Designing an antibody Fv against ribosomal protein L38e

A helical surface that mixes charged, polar and aliphatic side chains poses an awkward chemical problem. A binder gains by covering the nonpolar groups, but it pays for every neighbouring polar group that it strips of water and leaves without a partner. The target here, 50S ribosomal protein L38e from the Asgard group of archaea, presents such a surface.

Target sequence: MPSEITKDRLEEIIQLTIDQNGELRTKRHKGDIKLKFRTKKKLYTIKLPLKEAEAIINDLSSKIDVVGFS

Starting Fv: VH: QVQLVQSGAEVKKPGASVKVSCKASGYISPLATINWVRQAPGQGLEWMGWILVSTGATNYAQKVQGRVTMTADTSTSTAYMDLRSLRSDDTAVYYCARRVLSLSPGGVSAMDVWGQGTTVTVSS VL: DIVMTQTPLSLSVTPGQPASISCKSSQSLEVSFGHQRLYWYLQKPGQPPQLLIYEASNRFSGVPDRFSGSGSGTDFTLKISRVEAEDVGIYYCMQDNGKTSTFGQGTKVEIK

Predicted complex (target, then binder):
């Protein structure tokens, strides 16, 4: 069951995803990237401006499995 | 406003161990890593490894793999680097540095805050 | 392992003159979206290193605009347009691929 989050929970959800050996999937839209954090039983989502999302993806690429990047 | 304050100088004999502490004053994101970098006298900077504060996950430089243990105590905001089986060529200044993730357009993901350094001298 | 090679290893510069430092990596430092995982540090005498340039070309907060970084892939350059006495120290390039970090050998900059 997807759960859309705001930026104030992003750090929490990143930590949860790392702790559970989860996955990060991304979907590019016009001007934005949707980040999808797959944990054991929940999918957390957030849409961010392109530059913010790019920086986060690059920071996480060695710490979380990035799957289905598009 | 974050500062990293390291423990004081150490003098050790070959074969001993040293444990250097790095205490943060102020907020450190649980997603930050604490990196350890050393510098032998008259030499360049050598990265030793990092610890991810939130999980305790580590990655060590190959040259020190098997001799180093990095830990963090979140209740005291203190990271530790324990180097064992010391040799004379471990004589160096040891620095800790934090690296944060970029969570906003103004954020910088880099080793931006460094401790003052801890001199470790290994001599007979 | 990524090898970082700096040239020159030593510079002696007349005040007010430019300086240029080259950093070459054994592998491309480009990551997704064209970002370059290349960083420049200055270590002034008796001090810990301080960040100058992040991601190849961005000046860190408080760094004077006489410092500029450029390059991509495997070739990077730090330029100081007019060297001042306070710029004396050892300059390091560093790669940070998220798993490991590697410093170049350092470039000592002196005033003659």
């Amino acid at each position: 069951m997807p759960s859309e989050i705001t930026k104030d929970r992003l750090e929490e959800i990143i930590q949860l995803t790392i702790d559970q050996n989860g996955e990060l999937r991304t979907k590019r839209h016009k001007g934005d990237i949707k980040l999808k954090f797959r944990t054991k039983k929940k999918l957390y989502t957030i849409k961010l401006p392109l530059k913010e999302a790019e920086a986060i993806i690059n920071d996480l690429s060695s710490k979380i499995d990035v799957v289905g990047f598009s | 406003q974050v500062q990293l304050v390291q423990s004081g100088a150490e003098v050790k004999k070959p074969g001993a161990s040293v444990k250097v502490s790095c205490k943060a004053s102020g907020y450190i994101s649980p997603l930050a890593t604490i990196n350890w970098v050393r510098q032998a006298p008259g030499q360049g900077l050598e990265w030793m490894g990092w610890i991810l504060v939130s999980t305790g996950a580590t990655n060590y430089a190959q040259k020190v793999q098997g001799r180093v243990t990095m830990t963090a105590d979140t209740s005291t905001s203190t990271a530790y680097m324990d180097l064992r089986s010391l040799r004379s060529d471990d004589t160096a200044v040891y620095y800790c540095a934090r690296r944060v993730l970029s969570l906003s357009p103004g954020g910088v993901s880099a080793m931006d805050v460094w401790g003052q350094g801890t001199t470790v001298t290994v001599s007979s | 392992d990524i090898v970082m090679t700096q040239t020159p290893l030593s510079l002696s510069v007349t005040p007010g003159q430019p300086a240029s430092i080259s950093c070459k990596s054994s592998q491309s430092l480009e990551v997704s979206f064209g970002h370059q995982r290349l960083y420049w540090y200055l270590q002034k005498p008796g001090q810990p290193p301080q960040l100058l340039i992040y991601e190849a070309s961005n000046r860190f907060s408080g760094v004077p605009d006489r410092f500029s970084g450029s390059g991509s892939g495997t070739d990077f350059t730090l330029k100081i347009s007019r060297v001042e006495a306070e710029d004396v120290g050892i300059y390091y390039c560093m790669q940070d691929n998220g798993k490991t970090s590697t410093f170049g050998q350092g470039t000592k900059v002196e005033i003659k």

Every structure and effect described here is computed, and none has been confirmed by experiment. Binder residues carry the prefix HC for the heavy chain or LC for the light chain, and residues without a prefix belong to the target. Numbering runs sequentially along each chain and follows no antibody scheme. Each variant is made from the best design so far, the incumbent, and is compared with it.

Variant 1. LC G98K replaces a glycine in CDR-L3 with lysine. The glycine's contacts are unknown, because the starting Fv cannot be placed reliably on the target. The model suggests that the mutation leaves affinity far higher than before, and the variant becomes the incumbent. LC K98 forms a hydrogen bond with S61, main chain to main chain. Since this bond does not use the lysine's charge, the benefit may come from exchanging a very flexible residue for one that steadies the loop.

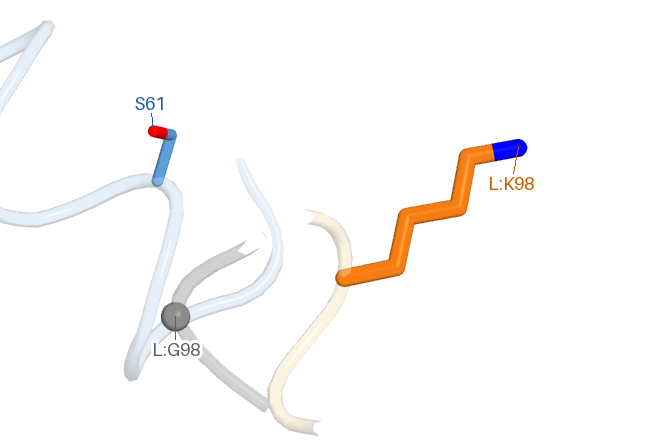
LC G98K near S61, with the old binder laid onto the new pose, the old residue in gray, the new one in orange and the target's in blue. Each close-up shows one of several predicted models, with close polar atoms joined by dashes; only those that persist from model to model count as bonds in the text.

Variant 2. HC L52W + HC S104V alters a CDR-H2 leucine that rests against I18 and a CDR-H3 serine that grazes A55 and D59. Seemingly, the variant's predicted affinity is lower than the incumbent's, and both mutations are dropped. The tryptophan reaches Q15, I18 and K63, while the valine remains peripheral. Some contacts appear elsewhere, but HC W50 loses I18 and HC T55 loses Q15. The large indole may displace its neighbours, although its effect cannot be separated from the valine's.

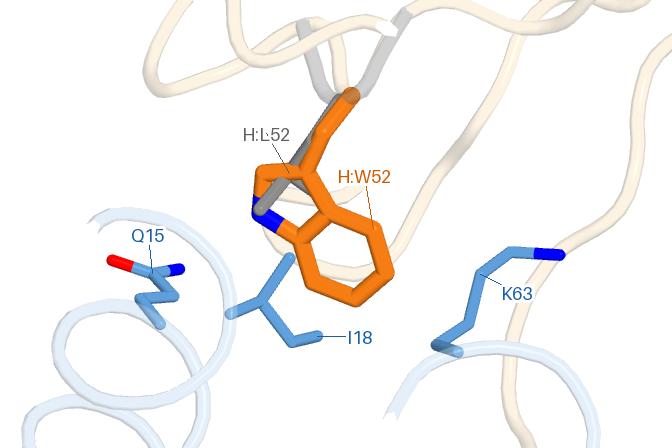
HC L52W with target residues Q15, I18 and K63.

Variant 3. HC T55V + LC S32P changes a CDR-H2 threonine lying against Q15 and D19 and a CDR-L1 serine in marginal contact with I57. The prediction is a probable improvement, and both mutations join the incumbent. The valine keeps the threonine's partners, the proline settles against I57, and HC L52 gains contact with Q15. Proline offers isoleucine a rigid nonpolar ring, while valine keeps the shape of threonine without a hydroxyl to desolvate. Either change, or both, could account for the gain.

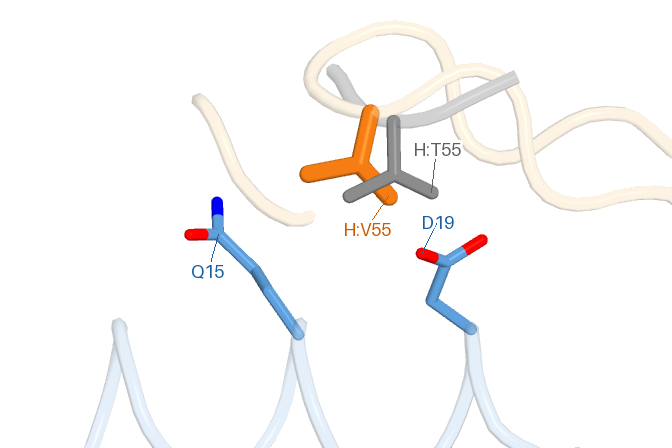
HC T55V with target residues Q15 and D19.

Variant 4. LC N97V replaces a CDR-L3 asparagine that only brushes S61. Predicted affinity is essentially maintained, and the incumbent keeps its asparagine. The valine makes no persistent contact with the target, so the exchange appears to give up little and add little.

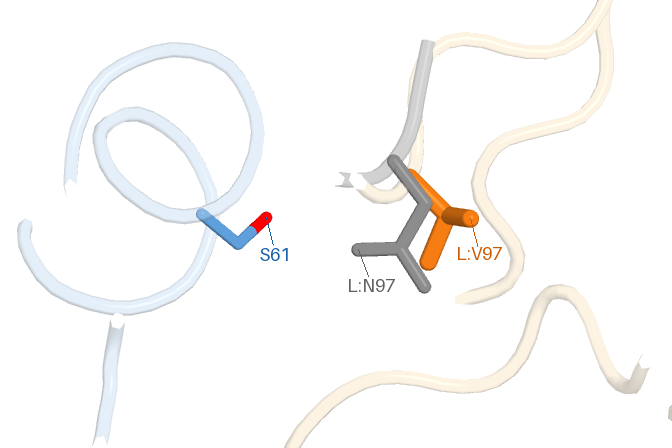
LC N97V with target residue S61.

Variant 5. LC H35R replaces a CDR-L1 histidine that lies against E54 and N58 and hydrogen-bonds to both. The model suggests that affinity ends up far lower than before, and the mutation is discarded. Arginine still touches both residues and forms a salt bridge with E54, but the histidine's hydrogen bonds are gone. The heavy chain also loses contacts with Q15 and D19 and the backbone bond from HC L103 to D59, while gaining others with I14 and L60. Accommodating the longer side chain may shift the whole Fv, at a cost that a salt bridge does not repay.

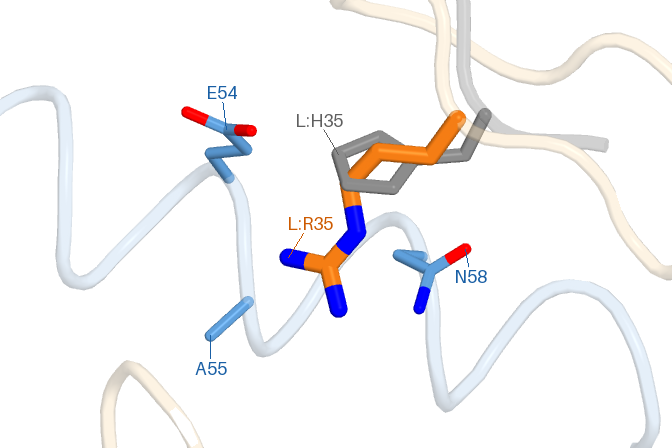
LC H35R with target residues E54, A55 and N58.

Variant 6. HC L52F + HC S104K changes the leucine that now touches both Q15 and I18, together with the serine at the fringe of A55 and D59. The computed affinity seems about the same as the incumbent's, and neither mutation is kept. Each new residue retains its predecessor's partners, and the lysine forms no salt bridge with D59. HC L31, HC W50 and HC A57 lose contact with Q15, I18 and D19, respectively. The pair is apparently tolerated, though the contacts do not explain why these losses cost so little.

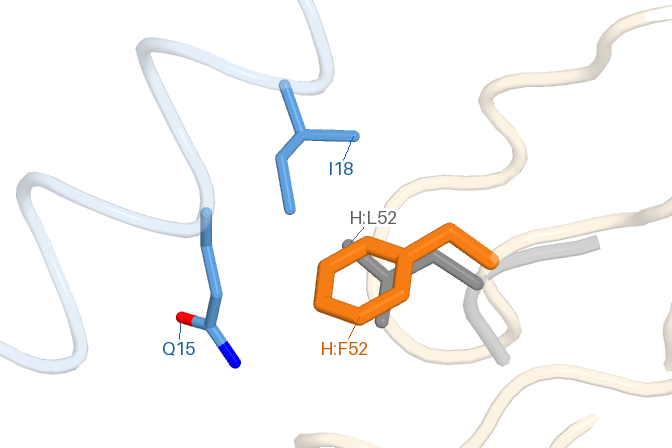
HC L52F with target residues Q15 and I18.

Variant 7. HC P30H replaces a CDR-H1 proline that leans on E11 and hydrogen-bonds to Q15 through its backbone. The modelled result is probably a wash, so the proline stays. Histidine gives up E11 but preserves the backbone bond, which suggests that the proline's contact with E11 is dispensable.

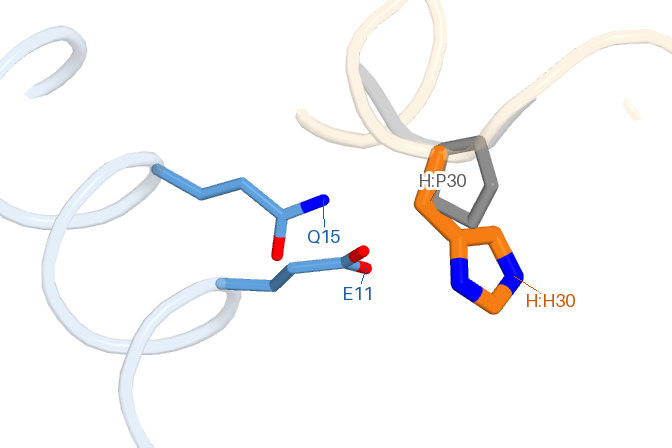
HC P30H with target residues E11 and Q15.

Variant 8. HC T33P replaces a CDR-H1 threonine that sits against K63. Predicted affinity decreases sharply, and the incumbent stands. The proline still touches K63, HC L31 gains I14, and LC R37 gains a hydrogen bond to S62. However, HC P30 loses its hold on E11 and Q15, and HC W50 leaves I18. Proline restricts the backbone and has no amide hydrogen, so it probably reshapes the loop and pulls other residues out of position.

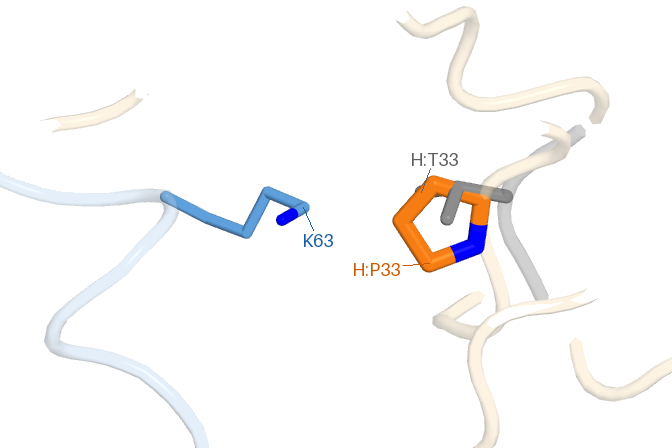
HC T33P with target residue K63.

Variant 9. HC S109I replaces a CDR-H3 serine that makes only glancing contact with D59. According to the model, affinity is left far lower than before, and the serine is retained. Isoleucine finds no lasting partner on the target. HC V108 moves against N58 and D59 and LC F33 against I57, while HC P105 loses K51, LC V31 loses S61 and LC H35 loses its close fit with E54. Such scattered changes suggest that a bulky, branched side chain here forces the loops of both chains to rearrange.

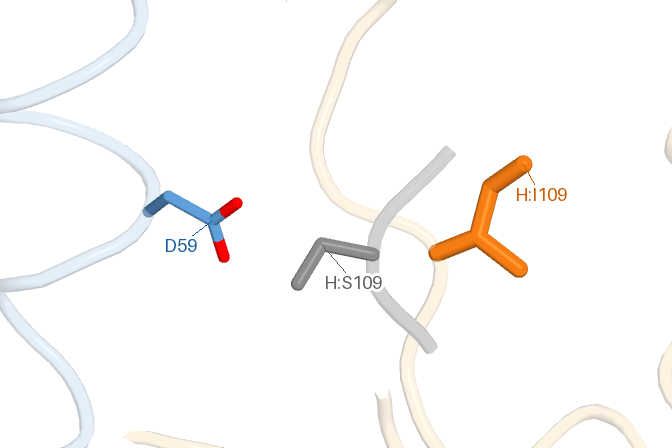
HC S109I with target residue D59.

Variant 10. HC P30Y puts tyrosine in place of the proline that contacts E11 and bonds to Q15 through its backbone. This variant's modelled affinity appears far lower than the incumbent's, and it is set aside. Tyrosine touches E11 and Q15 and has a hydrogen bond to Q15, but no longer the backbone one. Further off, HC A57 loses D19, and HC L103 loses both its bond and its close contact with D59. Because histidine is tolerated here, the likely cause is the longer ring disturbing the pose, more than the absence of proline.

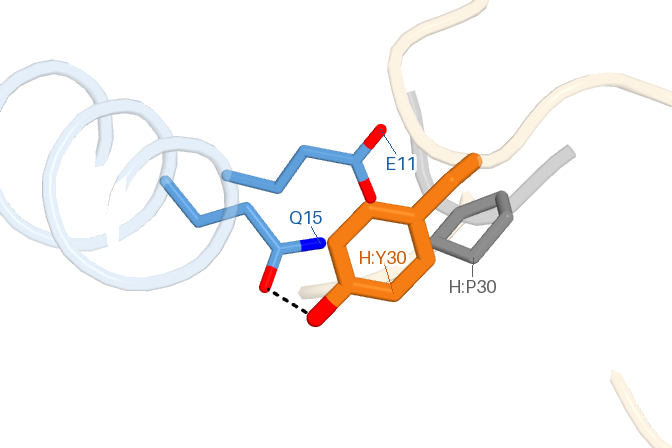
HC P30Y with target residues E11 and Q15.

Variant 11. HC L31E replaces a CDR-H1 leucine that lies across E11 and Q15. A severe impairment is the probable result in the model, and the mutation is rejected. The Fv can no longer be placed with confidence, so there are no new contacts to interpret. A plausible explanation is that glutamate removes a nonpolar surface and brings a negative charge close to that of E11.

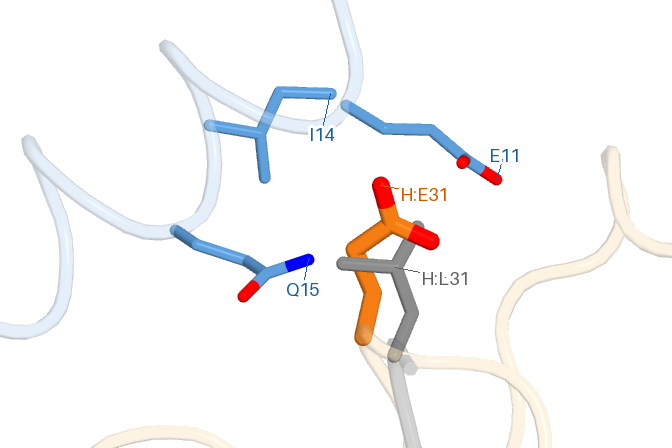
HC L31E with target residues E11, I14 and Q15.

Variant 12. LC P32I + LC N97D changes the proline resting on I57 and the asparagine that skims S61. Computed affinity decreases, and neither mutation is carried forward. Isoleucine keeps I57 and also reaches F69, while aspartate stays at the edge of S61. Meanwhile, LC V31 loses S61 and LC D96 loses S62. A less rigid CDR-L1 or an added negative charge beside LC D96 could be responsible. The neutral result with valine at LC 97 does not settle the matter, since valine is uncharged.

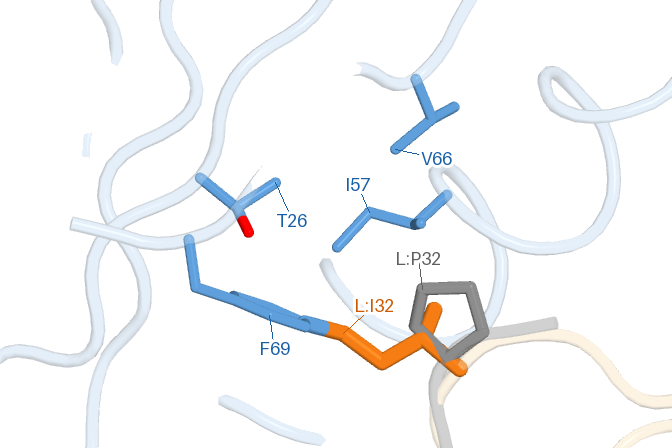
LC P32I with target residues T26, I57, V66 and F69.

Variant 13. HC R99L replaces a CDR-H3 arginine that hydrogen-bonds to S62 and lies near the positive charge of K63. The model suggests that the mutation leaves affinity higher than before, and it enters the incumbent. Leucine makes only faint contact with K63, the arginine's bond to S62 is gone, and HC L31 loses Q15. The gain therefore probably comes from relief of charge repulsion. Removing an unfavourable interaction can be worth more than keeping a hydrogen bond.

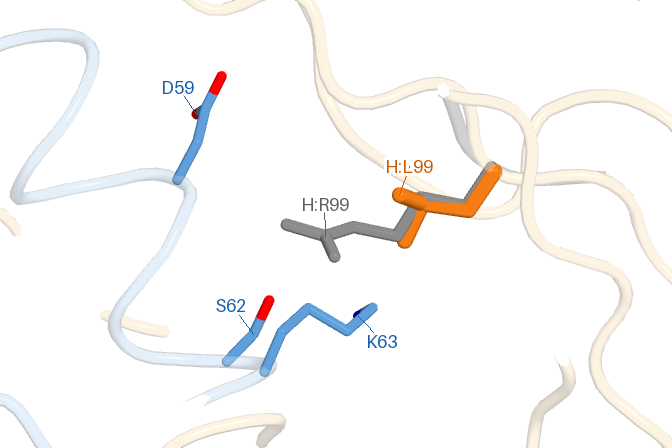
HC R99L with target residues D59, S62 and K63.

Variant 14. LC H35G removes the histidine side chain that touches and hydrogen-bonds to E54 and N58. Seemingly, predicted affinity is about level with that of the new incumbent, which keeps its histidine. Glycine scarcely reaches N58, and some contacts elsewhere lapse, including a backbone bond between LC K99 and S62. In possible compensation, LC P32 gains V66, LC F33 trades L50 for I57, and HC S109 closes on D59. The histidine thus looks dispensable, and the penalty for LC H35R more likely reflects what arginine adds, although that variant comes from an earlier incumbent.

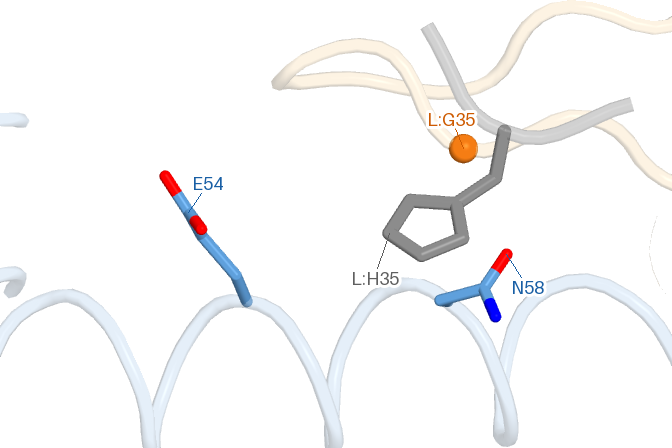
LC H35G with target residues E54 and N58.

Variant 15. HC L101Q replaces a CDR-H3 leucine that rests against D59 and K63. The prediction is a probable impairment, and the leucine stays. Glutamine keeps D59 and hydrogen-bonds to its backbone, but gives up K63. Among other shifts, HC L103 loses I14 and HC L52 loses Q15, while HC L31 picks up both. Leucine's nonpolar contact, perhaps with the hydrocarbon stem of K63, seems to be worth more than a new bond from an amide that must first shed water.

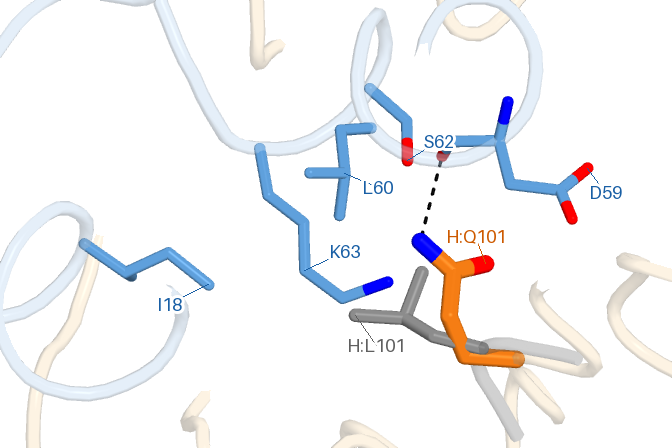
HC L101Q with target residues I18, D59, L60, S62 and K63.

Variant 16. HC S54T replaces a CDR-H2 serine that hydrogen-bonds to Q15. Expected affinity is roughly maintained, and the incumbent is unchanged. Threonine also bonds to Q15, so either small hydroxyl side chain appears to serve, and the extra methyl group adds no contact.

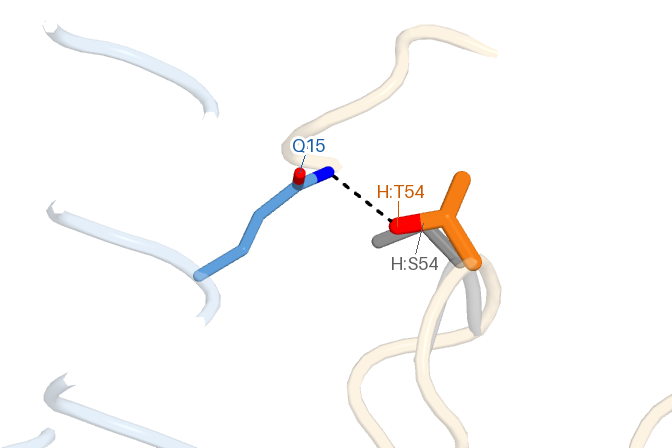
HC S54T with target residue Q15.

The best design overall is variant 13, which carries HC T55V + HC R99L + LC S32P + LC G98K. Its predicted affinity is far higher than that of the starting Fv, and its interface is modelled with confidence.

Final Fv: VH: QVQLVQSGAEVKKPGASVKVSCKASGYISPLATINWVRQAPGQGLEWMGWILVSVGATNYAQKVQGRVTMTADTSTSTAYMDLRSLRSDDTAVYYCARLVLSLSPGGVSAMDVWGQGTTVTVSS VL: DIVMTQTPLSLSVTPGQPASISCKSSQSLEVPFGHQRLYWYLQKPGQPPQLLIYEASNRFSGVPDRFSGSGSGTDFTLKISRVEAEDVGIYYCMQDNKKTSTFGQGTKVEIK

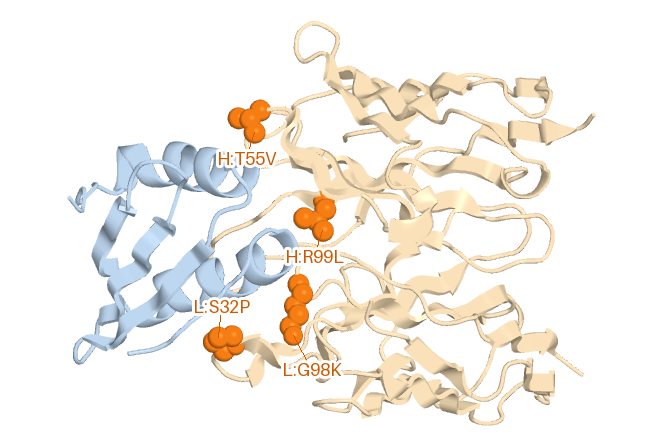
The whole final complex, with the target in pale blue, the binder in pale orange and the side chains that differ from the start as orange spheres.

On the target helix running from E11 to D19, the predictions favour mostly nonpolar side chains. HC P30 and HC L31 cover E11, and HC W50, HC L52, HC V55 and HC A57 share Q15, I18 and D19. The backbone at HC 30 and a small hydroxyl residue at HC 54 supply hydrogen bonds to Q15.

On the helix from L50 to K63, they favour nonpolar contacts combined with backbone hydrogen bonds. Leucine is preferred to arginine at HC 99 and to glutamine at HC 101, both near K63. HC L103 meets I14 and I56, while D59 bonds to the backbones of HC S102 and HC L103 and to the small HC S109. In the light chain, LC P32 covers I57, and LC R37 and LC E55 bond to N58. Lysine is strongly preferred to glycine at LC 98, where the main chain pairs with S61. The adjacent LC K99 continues that pairing at S62 and forms a salt bridge with D65.

The predictions disfavour like charges facing E11 or K63, proline at HC 33, and the added bulk of tyrosine at HC 30, isoleucine at HC 109 or arginine at LC 35. They favour side chains that fit without dislodging the other loops, even over those that bring a new salt bridge or hydrogen bond of their own.